How does a protein take hold of a surface lined with carboxylates and glycine-rich loops? Charged groups are already well served by water, and glycine has no side chain to grip. That is the problem posed by this site on a DUF4240 domain-containing protein from Streptomyces, where a few nonpolar residues lie among many acidic ones.

The target's sequence is: MPDYGVVRELIEEGLDDWVPVDRLLGLAEDVAQDRAAGFRDVATDLLRWLLTSGLMAVGDLGGSGFEAWPETGDELLAKAVRVLDGFDWNPQGGAYWLANTPKGDAAASGGEEPRSMSHRSRGGGEQPVRGGK

The starting design is a 93-residue minibinder: SQLRQIIQLLQAIIQFIERREDPKIARFKVRPHSKVIKRRARENGIKDERVKSFIEYNLDEVEEKIEAADTSLPVDEVLVYLYEILEELEKLQ

Here is the predicted structure of the unmutated complex.
């Protein structure tokens, strides 16, 4: 499991709004420096964990707000990494965004009482709906 | 490290504006960055209350100008606010 504090920081920010992948990269840079590890490997491990744990979705910000990518599983992660490769891992806001899933919202509440009904009723169009309803 | 991350997020906003993105898309992209900058400045990034208030004021002005835009971003006007923040933060490094 990657650095729990970094994962928690990302999903907590995801409670408030969409999270640019640049934020994950900035956190990964700090972790990599602290551990004398490969930056891109740390960032990829964070992405993999968030996606395979079902905590966050990947998408673009378009005319309707967050537009989740259709890919799933290994294909989703492979695309997410390929896009970063295209930016030489320095997208400066040009790549993609992360959005909490309902599971991510629950996990970000920090082991506090579940809010499953409020997560479903949180409409706003800003809540990611990748899993649908 | 918090200060560096704040500066990186601010620079991303500057890029959205310099790319002359559609105002609706710019609003969607700038808002999340602005929220993170404000939160990090309040929590641990910036100790000087006058600097924290300066950051919030200028980001609020940026968001207001973008929200009011119709067909194109007021790029030069918005960049003034953003560079004021960046200049102040670079003094802290």
């Amino acid at each position: 499991m990657p650095d729990y504090g970094v994962v928690r920081e990302l999903i907590e920010e995801g409670l408030d709004d969409w999270v640019p992948v640049d934020r994950l990269l900035g956190l990964a840079e700090d972790v990599a420096q602290d551990r004398a590890a490969g930056f891109r490997d740390v960032a990829t491990d964070l992405l993999r964990w968030l996606l395979t744990s079902g905590l966050m979705a990947v998408g673009d910000l378009g005319g309707s707000g967050f537009e989740a990518w259709p890919e799933t599983g290994d294909e989703l992660l492979a695309k997410a990494v390929r896009v970063l490769d295209g930016f030489d891992w320095n997208p400066q806001g040009g790549a993609y965004w992360l959005a909490n899933t309902p599971k991510g919202d629950a996990a970000a509440s920090g082991g506090e009482e579940p809010r499953s009904m409020s997560h479903r009723s949180r409409g706003g169009g800003e809540q990611p709906v990748r899993g649908g309803k | 490290s918090q200060l560096r991350q704040i500066i990186q997020l601010l620079q991303a906003i500057i890029q959205f504006i310099e790319r002359r993105e559609d105002p609706k898309i710019a609003r969607f992209k700038v808002r999340p960055h602005s929220k993170v900058i404000k939160r990090r400045a309040r929590e641990n990034g910036i100790k000087d209350e006058r600097v924290k208030s300066f950051i919030e004021y200028n980001l609020d002005e940026v968001e207001e100008k973008i929200e009011a835009a119709d067909t194109s971003l007021p790029v030069d006007e918005v960049l003034v606010y953003l560079y004021e923040i960046l200049e102040e933060l670079e003094k802290l490094q």

The structures and outcomes here are all computed rather than measured, so read every effect on binding as a prediction. Each variant makes one substitution in the best design so far and is compared with it.

Phe28, on the binder's second helix, rests against the target's Trp18 and Gly65. Does the F28T variant lose or gain affinity? It is predicted to lose a great deal, and Phe28 stays. The variant has no reliable modelled position on the target, so its contacts cannot be read. Threonine is probably too short to cover the surface that the aromatic ring occupies.

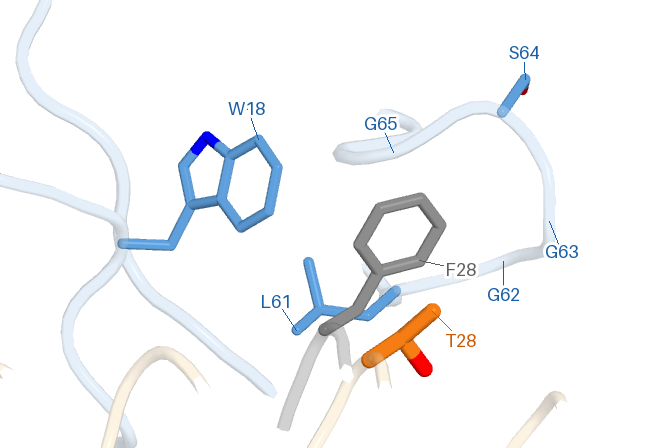
F28T, with the old side chain in gray, the new one in orange, and the target's Trp18 and Leu61 through Gly65 in blue. Here and below, any dashes link polar atoms that lie close in one sampled model; some don't hold up in repeat predictions, and the text doesn't count them.

One turn along, the binder's Arg31 forms a salt bridge with the target's Asp17. If we introduce R31E, should we expect an improvement? No, expect a steep decline, so arginine remains. Again no trustworthy complex emerges. The likely cause is the charge reversal, which turns attraction to Asp17 into repulsion.

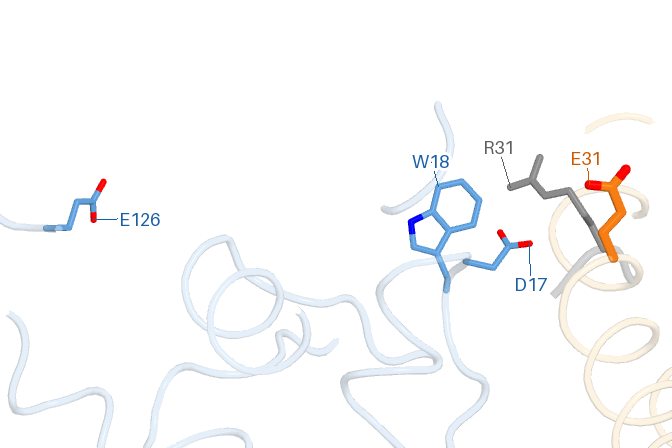
R31E, shown with the target's Asp17, Trp18 and Glu126.

The binder's Arg40 pairs with the target's Glu9 and Glu13 while lying against the target's similarly charged Arg23. Does R40K make the binder weaker? No, predicted binding is about the same, and the design keeps Arg40. Lysine remains near Arg23 but gives up the salt bridges and the packing. Perhaps those bridges are worth little in competition with water, or a positive charge in the neighbourhood is enough.

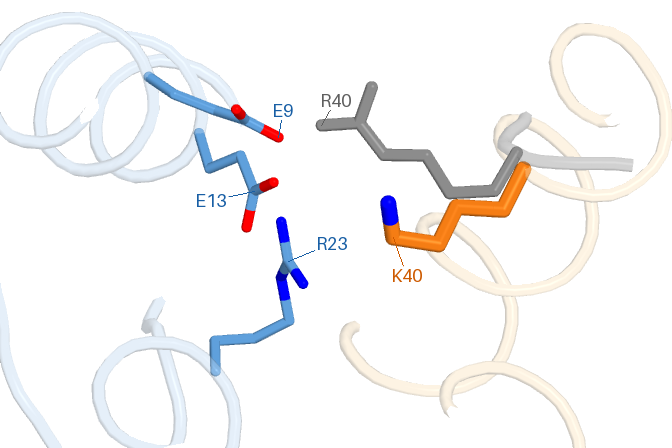
R40K, shown with the target's Glu9, Glu13 and Arg23.

Next door, the binder's Arg39 only grazes the target's Glu13 and Asp16. What does R39Y do to recognition of the target? Predicted recognition suffers badly, and the substitution is dropped. Tyrosine finds no lasting partner, and the binder's Lys35 loses its salt bridge to Asp16. Arginine may contribute more than its light contact suggests, since a charge can attract an acidic patch from a distance.

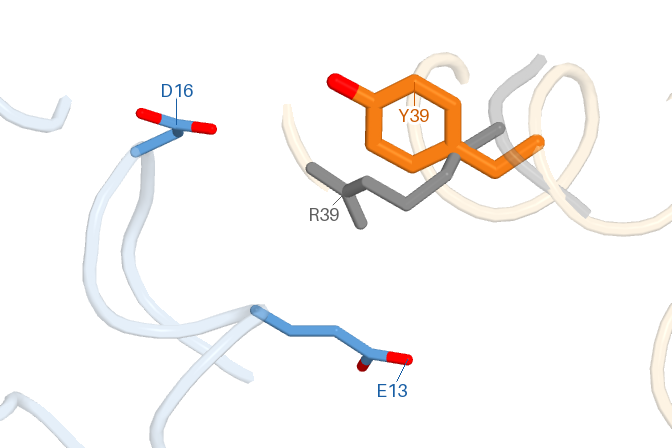
R39Y, shown with the target's Glu13 and Asp16.

On the binder's first helix, Ala12 sits against the target's Gln92. Would the A12Y variant bind more weakly or more strongly? Much more weakly, by the prediction, so alanine stays. No dependable arrangement of the complex is found. A plausible reading is that tyrosine's large, rigid ring cannot fit beside this target loop.

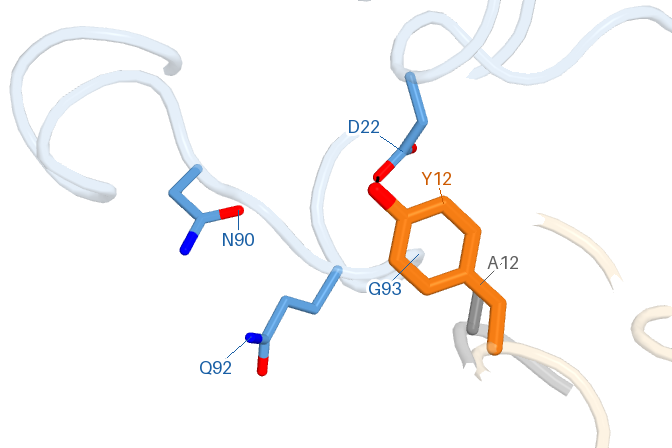
A12Y, shown with the target's Asp22, Asn90, Gln92 and Gly93.

Back on the second helix, the binder's Val36 touches the target's Arg23. Is V36I affinity-enhancing, affinity-reducing or neutral? It is predicted to be strongly enhancing, and this variant becomes the best design so far.

Ile36 packs against the target's Glu13 and Pro20. Contacts also appear elsewhere: the backbone of the binder's Ser1 hydrogen-bonds to target Asp30, binder Pro32 meets target Trp18, and binder Arg39 forms a salt bridge with target Glu12. The extra carbon probably fills space beside the proline ring and the nonpolar stem of the glutamate, helping the whole binder settle.

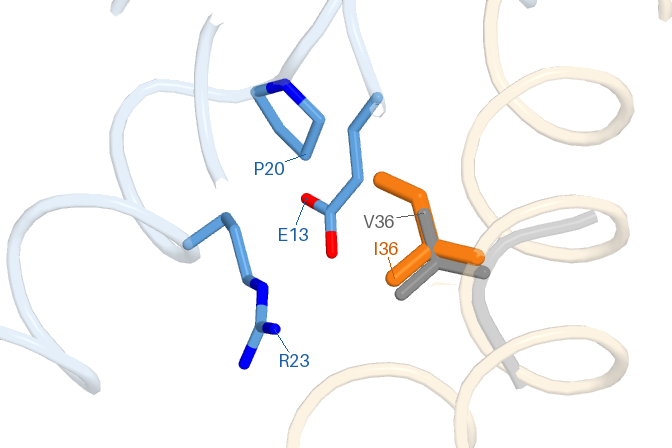
V36I, shown with the target's Glu13, Pro20 and Arg23.

The binder's Gln5, on the first helix, hydrogen-bonds to the target's Arg23 and Asp30 and lies against its Gly26. Does Q5R bring a loss or a gain in affinity? The computed result is a large loss, and glutamine is retained.

Arg5 does form a salt bridge with Asp30, but the hydrogen bond to Arg23 is gone. The binder also loses its Ser1 hydrogen bond, its Arg39 bridge to target Glu12 and its Arg40 packing. Glutamine can both donate and accept hydrogen bonds, which likely suits a spot between opposite charges better than arginine, whose side chain only donates.

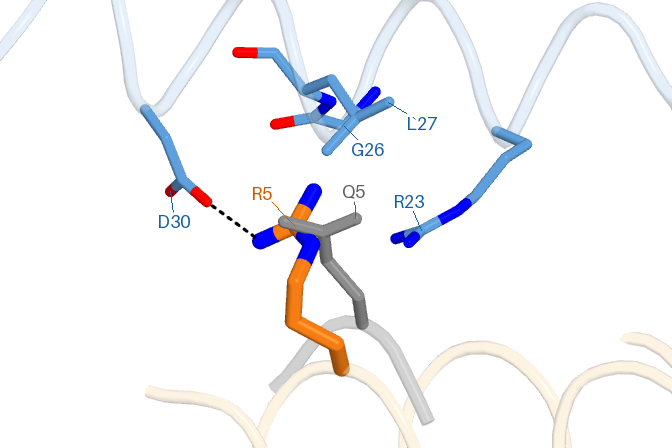
Q5R, shown with the target's Arg23, Gly26, Leu27 and Asp30.

Glu43, farther along the binder's second helix, makes no consistent contact with the target. Should we expect E43K to improve the binder? No, expect no meaningful change, and Glu43 stays. Lysine does not engage the target either. Added positive charge evidently need not help, even against an acidic partner.

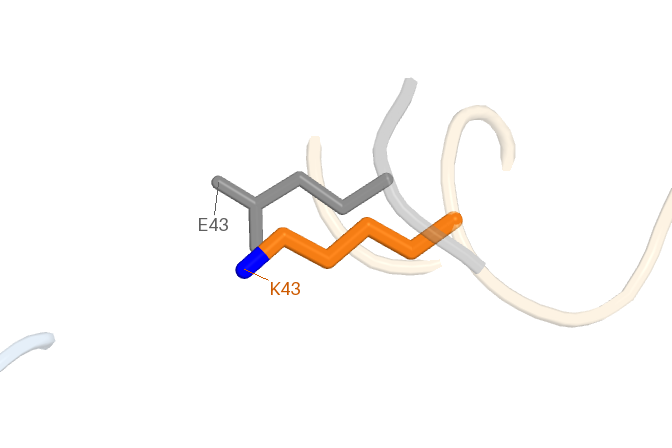
E43K, with no target residue close enough to be drawn.

In the best design so far, the binder's Arg31 still pairs with the target's Asp17. Does R31D weaken binding? Yes, modelled binding is far weaker, so Arg31 is kept. Aspartate hardly reaches Asp17, and the binder's Ser1 loses its hydrogen bond to target Asp30. Both acidic replacements at this position fare badly, which points to charge as the shared problem.

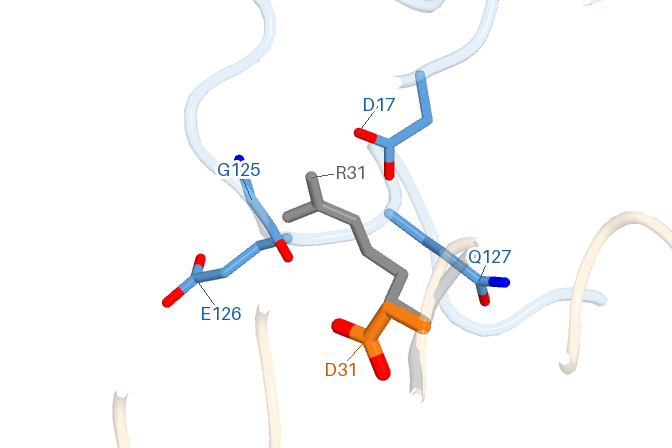
R31D, with the old binder laid onto the new pose, beside the target's Asp17, Gly125, Glu126 and Gln127.

Pro32 lies within the binder's second helix, touching the target's Asp17, Trp18 and Trp97. How does P32A affect recognition? Predicted recognition improves, and Ala32 joins Ile36 in the best design so far.

Alanine keeps the contacts with Asp17 and Trp97, though not Trp18. On the binder's first helix, Arg4 gains packing against target Glu29, and Ala12 and Gln15 against target Gln92, while Phe16 leaves target Gly93. Proline lacks the backbone hydrogen that a regular helix needs, so alanine may relax the helix while remaining small enough to fit.

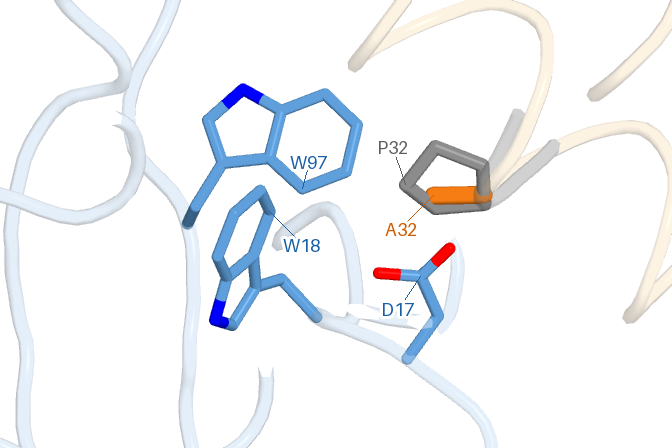
P32A, shown with the target's Asp17, Trp18 and Trp97.

The binder's new Ala32 nestles against the target's Asp17 and Trp97. Would A32S bind more weakly or more strongly? More weakly, according to the prediction, so alanine is carried forward. Serine touches the same residues, and the binder's Phe16 regains target Gly93. However, binder Arg4 loses its packing against target Glu29, and binder Arg19 its hydrogen bond to the Gly93 backbone. Serine favors helices less than alanine does, and its hydroxyl may be costly to bury beside a tryptophan.

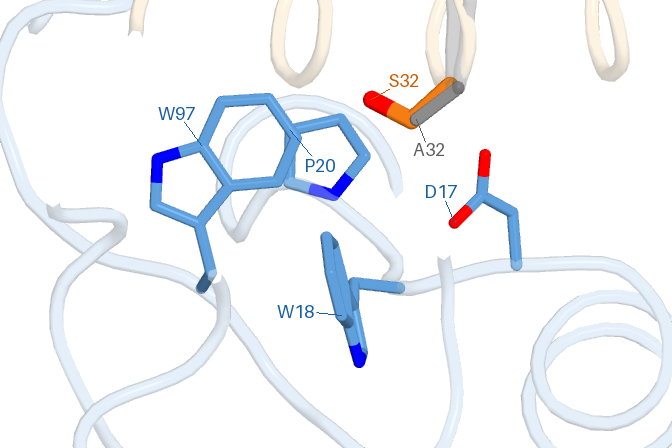
A32S, shown with the target's Asp17, Trp18, Pro20 and Trp97.

The binder's Ile36 spans the target's Glu13 and Pro20. Does I36V count as enhancing, reducing or neutral for affinity? It is computed to be sharply reducing, and isoleucine stays. Valine reaches Glu13 but not Pro20, and the binder's Arg19 loses its hydrogen bond to target Gly93. Isoleucine thus beats valine with either proline or alanine at binder position 32, supporting the idea that reaching Pro20 matters.

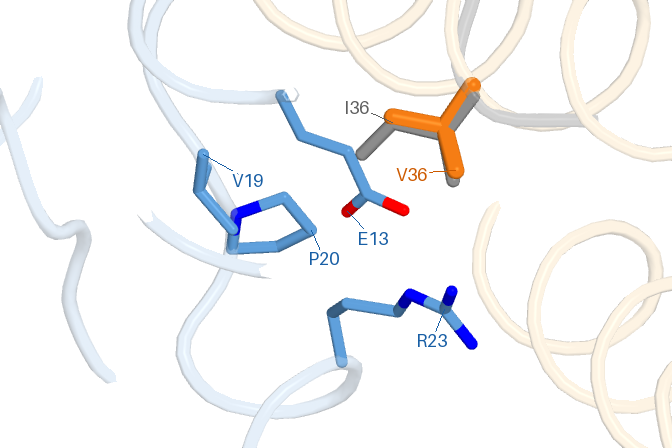
I36V, shown with the target's Glu13, Val19, Pro20 and Arg23.

Glu21, in a binder loop, just brushes the target's Gly93. Does the E21N variant lose or gain affinity? It is predicted to lose heavily and is set aside. No convincing bound structure results, and so faint an original contact does not explain why. Glutamate might support the binder's own shape between its first two helices, but that is conjecture.

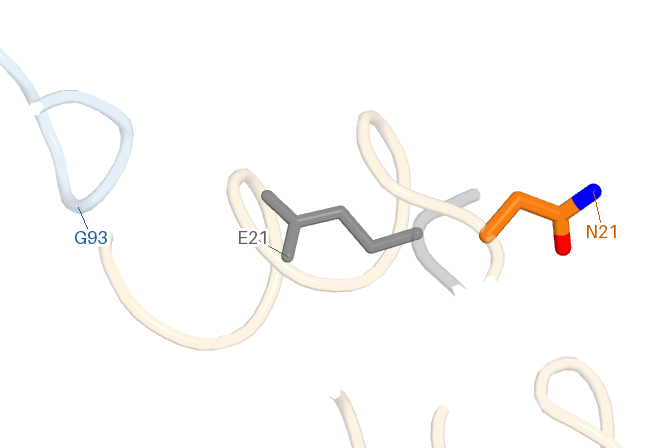
E21N, shown with the target's Gly93.

Near the start of the second helix, the binder's Ile25 leans on the target's Leu61 and Gly62. If we introduce I25A, should binding improve? No, little change is expected, and Ile25 remains. Alanine holds on to Gly62, while the binder's Phe28 picks up the contact with Leu61. That may compensate for the smaller side chain.

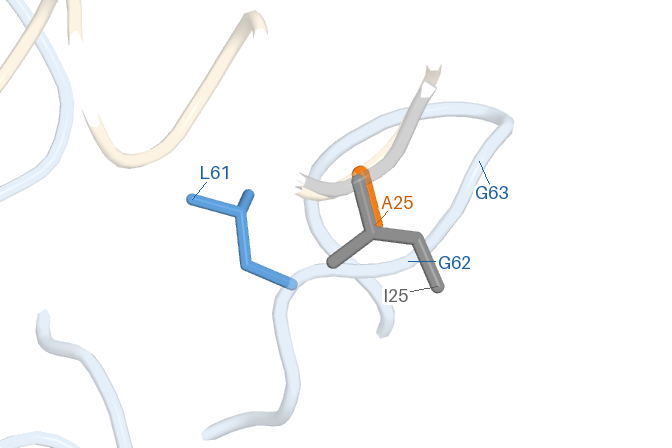
I25A, shown with the target's Leu61, Gly62 and Gly63.

The binder's Ala12 meets the target's Gln92 in the best design so far. Does A12I make for a weaker binder? No, predicted binding is essentially unchanged, and alanine stays.

Isoleucine touches the target's Asp22 as well as Gln92. Binder Gln2 gains a hydrogen bond to target Glu9, and binder Arg40 a salt bridge to target Glu12. Against that, binder Glu43 comes near the like charge of Glu12, binder Arg4 loses packing, and binder Arg19 loses its hydrogen bonds to the backbone of target Gln92 and Gly93. The gains and losses seem to cancel, at a position that accommodates isoleucine far better than tyrosine.

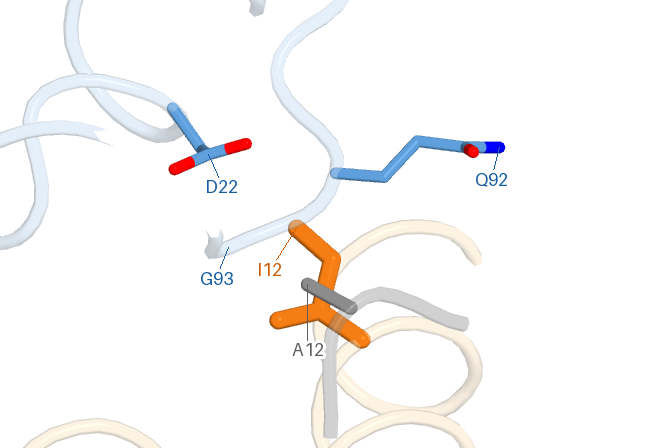
A12I, shown with the target's Asp22, Gln92 and Gly93.

Lys24, on the binder's second helix, lies against the target's Gly63 and hydrogen-bonds to its backbone. What is the effect of K24M on recognition? Modelled recognition looks much the same, so lysine is kept. Methionine preserves the packing without the hydrogen bond, suggesting that neither that bond nor the charge adds much here.

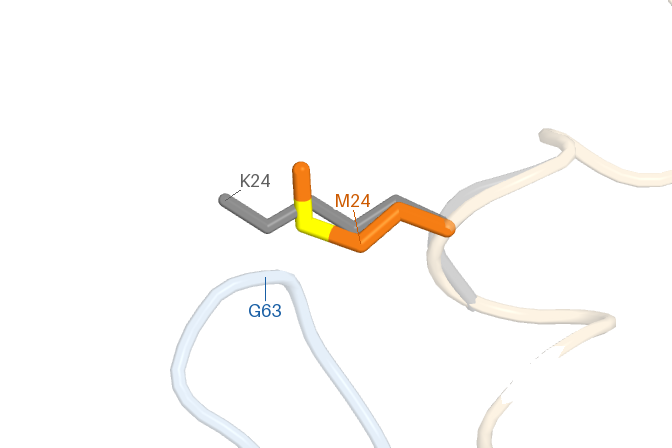
K24M, shown with the target's Gly63.

The best design overall carries V36I and P32A. It is predicted to bind far better than the starting design, and its interface is modelled with confidence.

Its sequence is: SQLRQIIQLLQAIIQFIERREDPKIARFKVRAHSKIIKRRARENGIKDERVKSFIEYNLDEVEEKIEAADTSLPVDEVLVYLYEILEELEKLQ

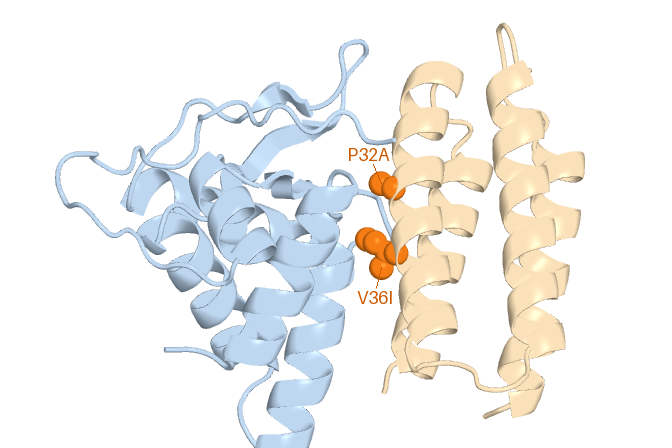
The whole final complex, with the target in pale blue, the binder in pale orange, and the side chains changed by P32A and V36I as orange spheres.

The predictions favor a binder whose second helix fits nonpolar side chains closely to the target's exposed rings. That means an aromatic Phe28 against target Trp18 and the glycine-rich loop, a small, helix-friendly Ala32 against target Trp97, and an Ile36 long enough to reach target Pro20. Around these, they favor well-placed positive charge, with binder Arg31 at target Asp17 and binder Arg39 near target Glu12 and Asp16. On the binder's first helix, they favor a neutral amide at position 5, linking target Arg23 and Asp30, and alanine or isoleucine at position 12.

Binder positions 24, 25, 40 and 43 tolerate the one substitution tried at each. The predictions argue against an acid at 31, tyrosine at 12 or 39, arginine at 5, a smaller side chain at 28 or 36, and proline or serine at 32. They also favor keeping the binder's Glu21, even though it scarcely meets the target.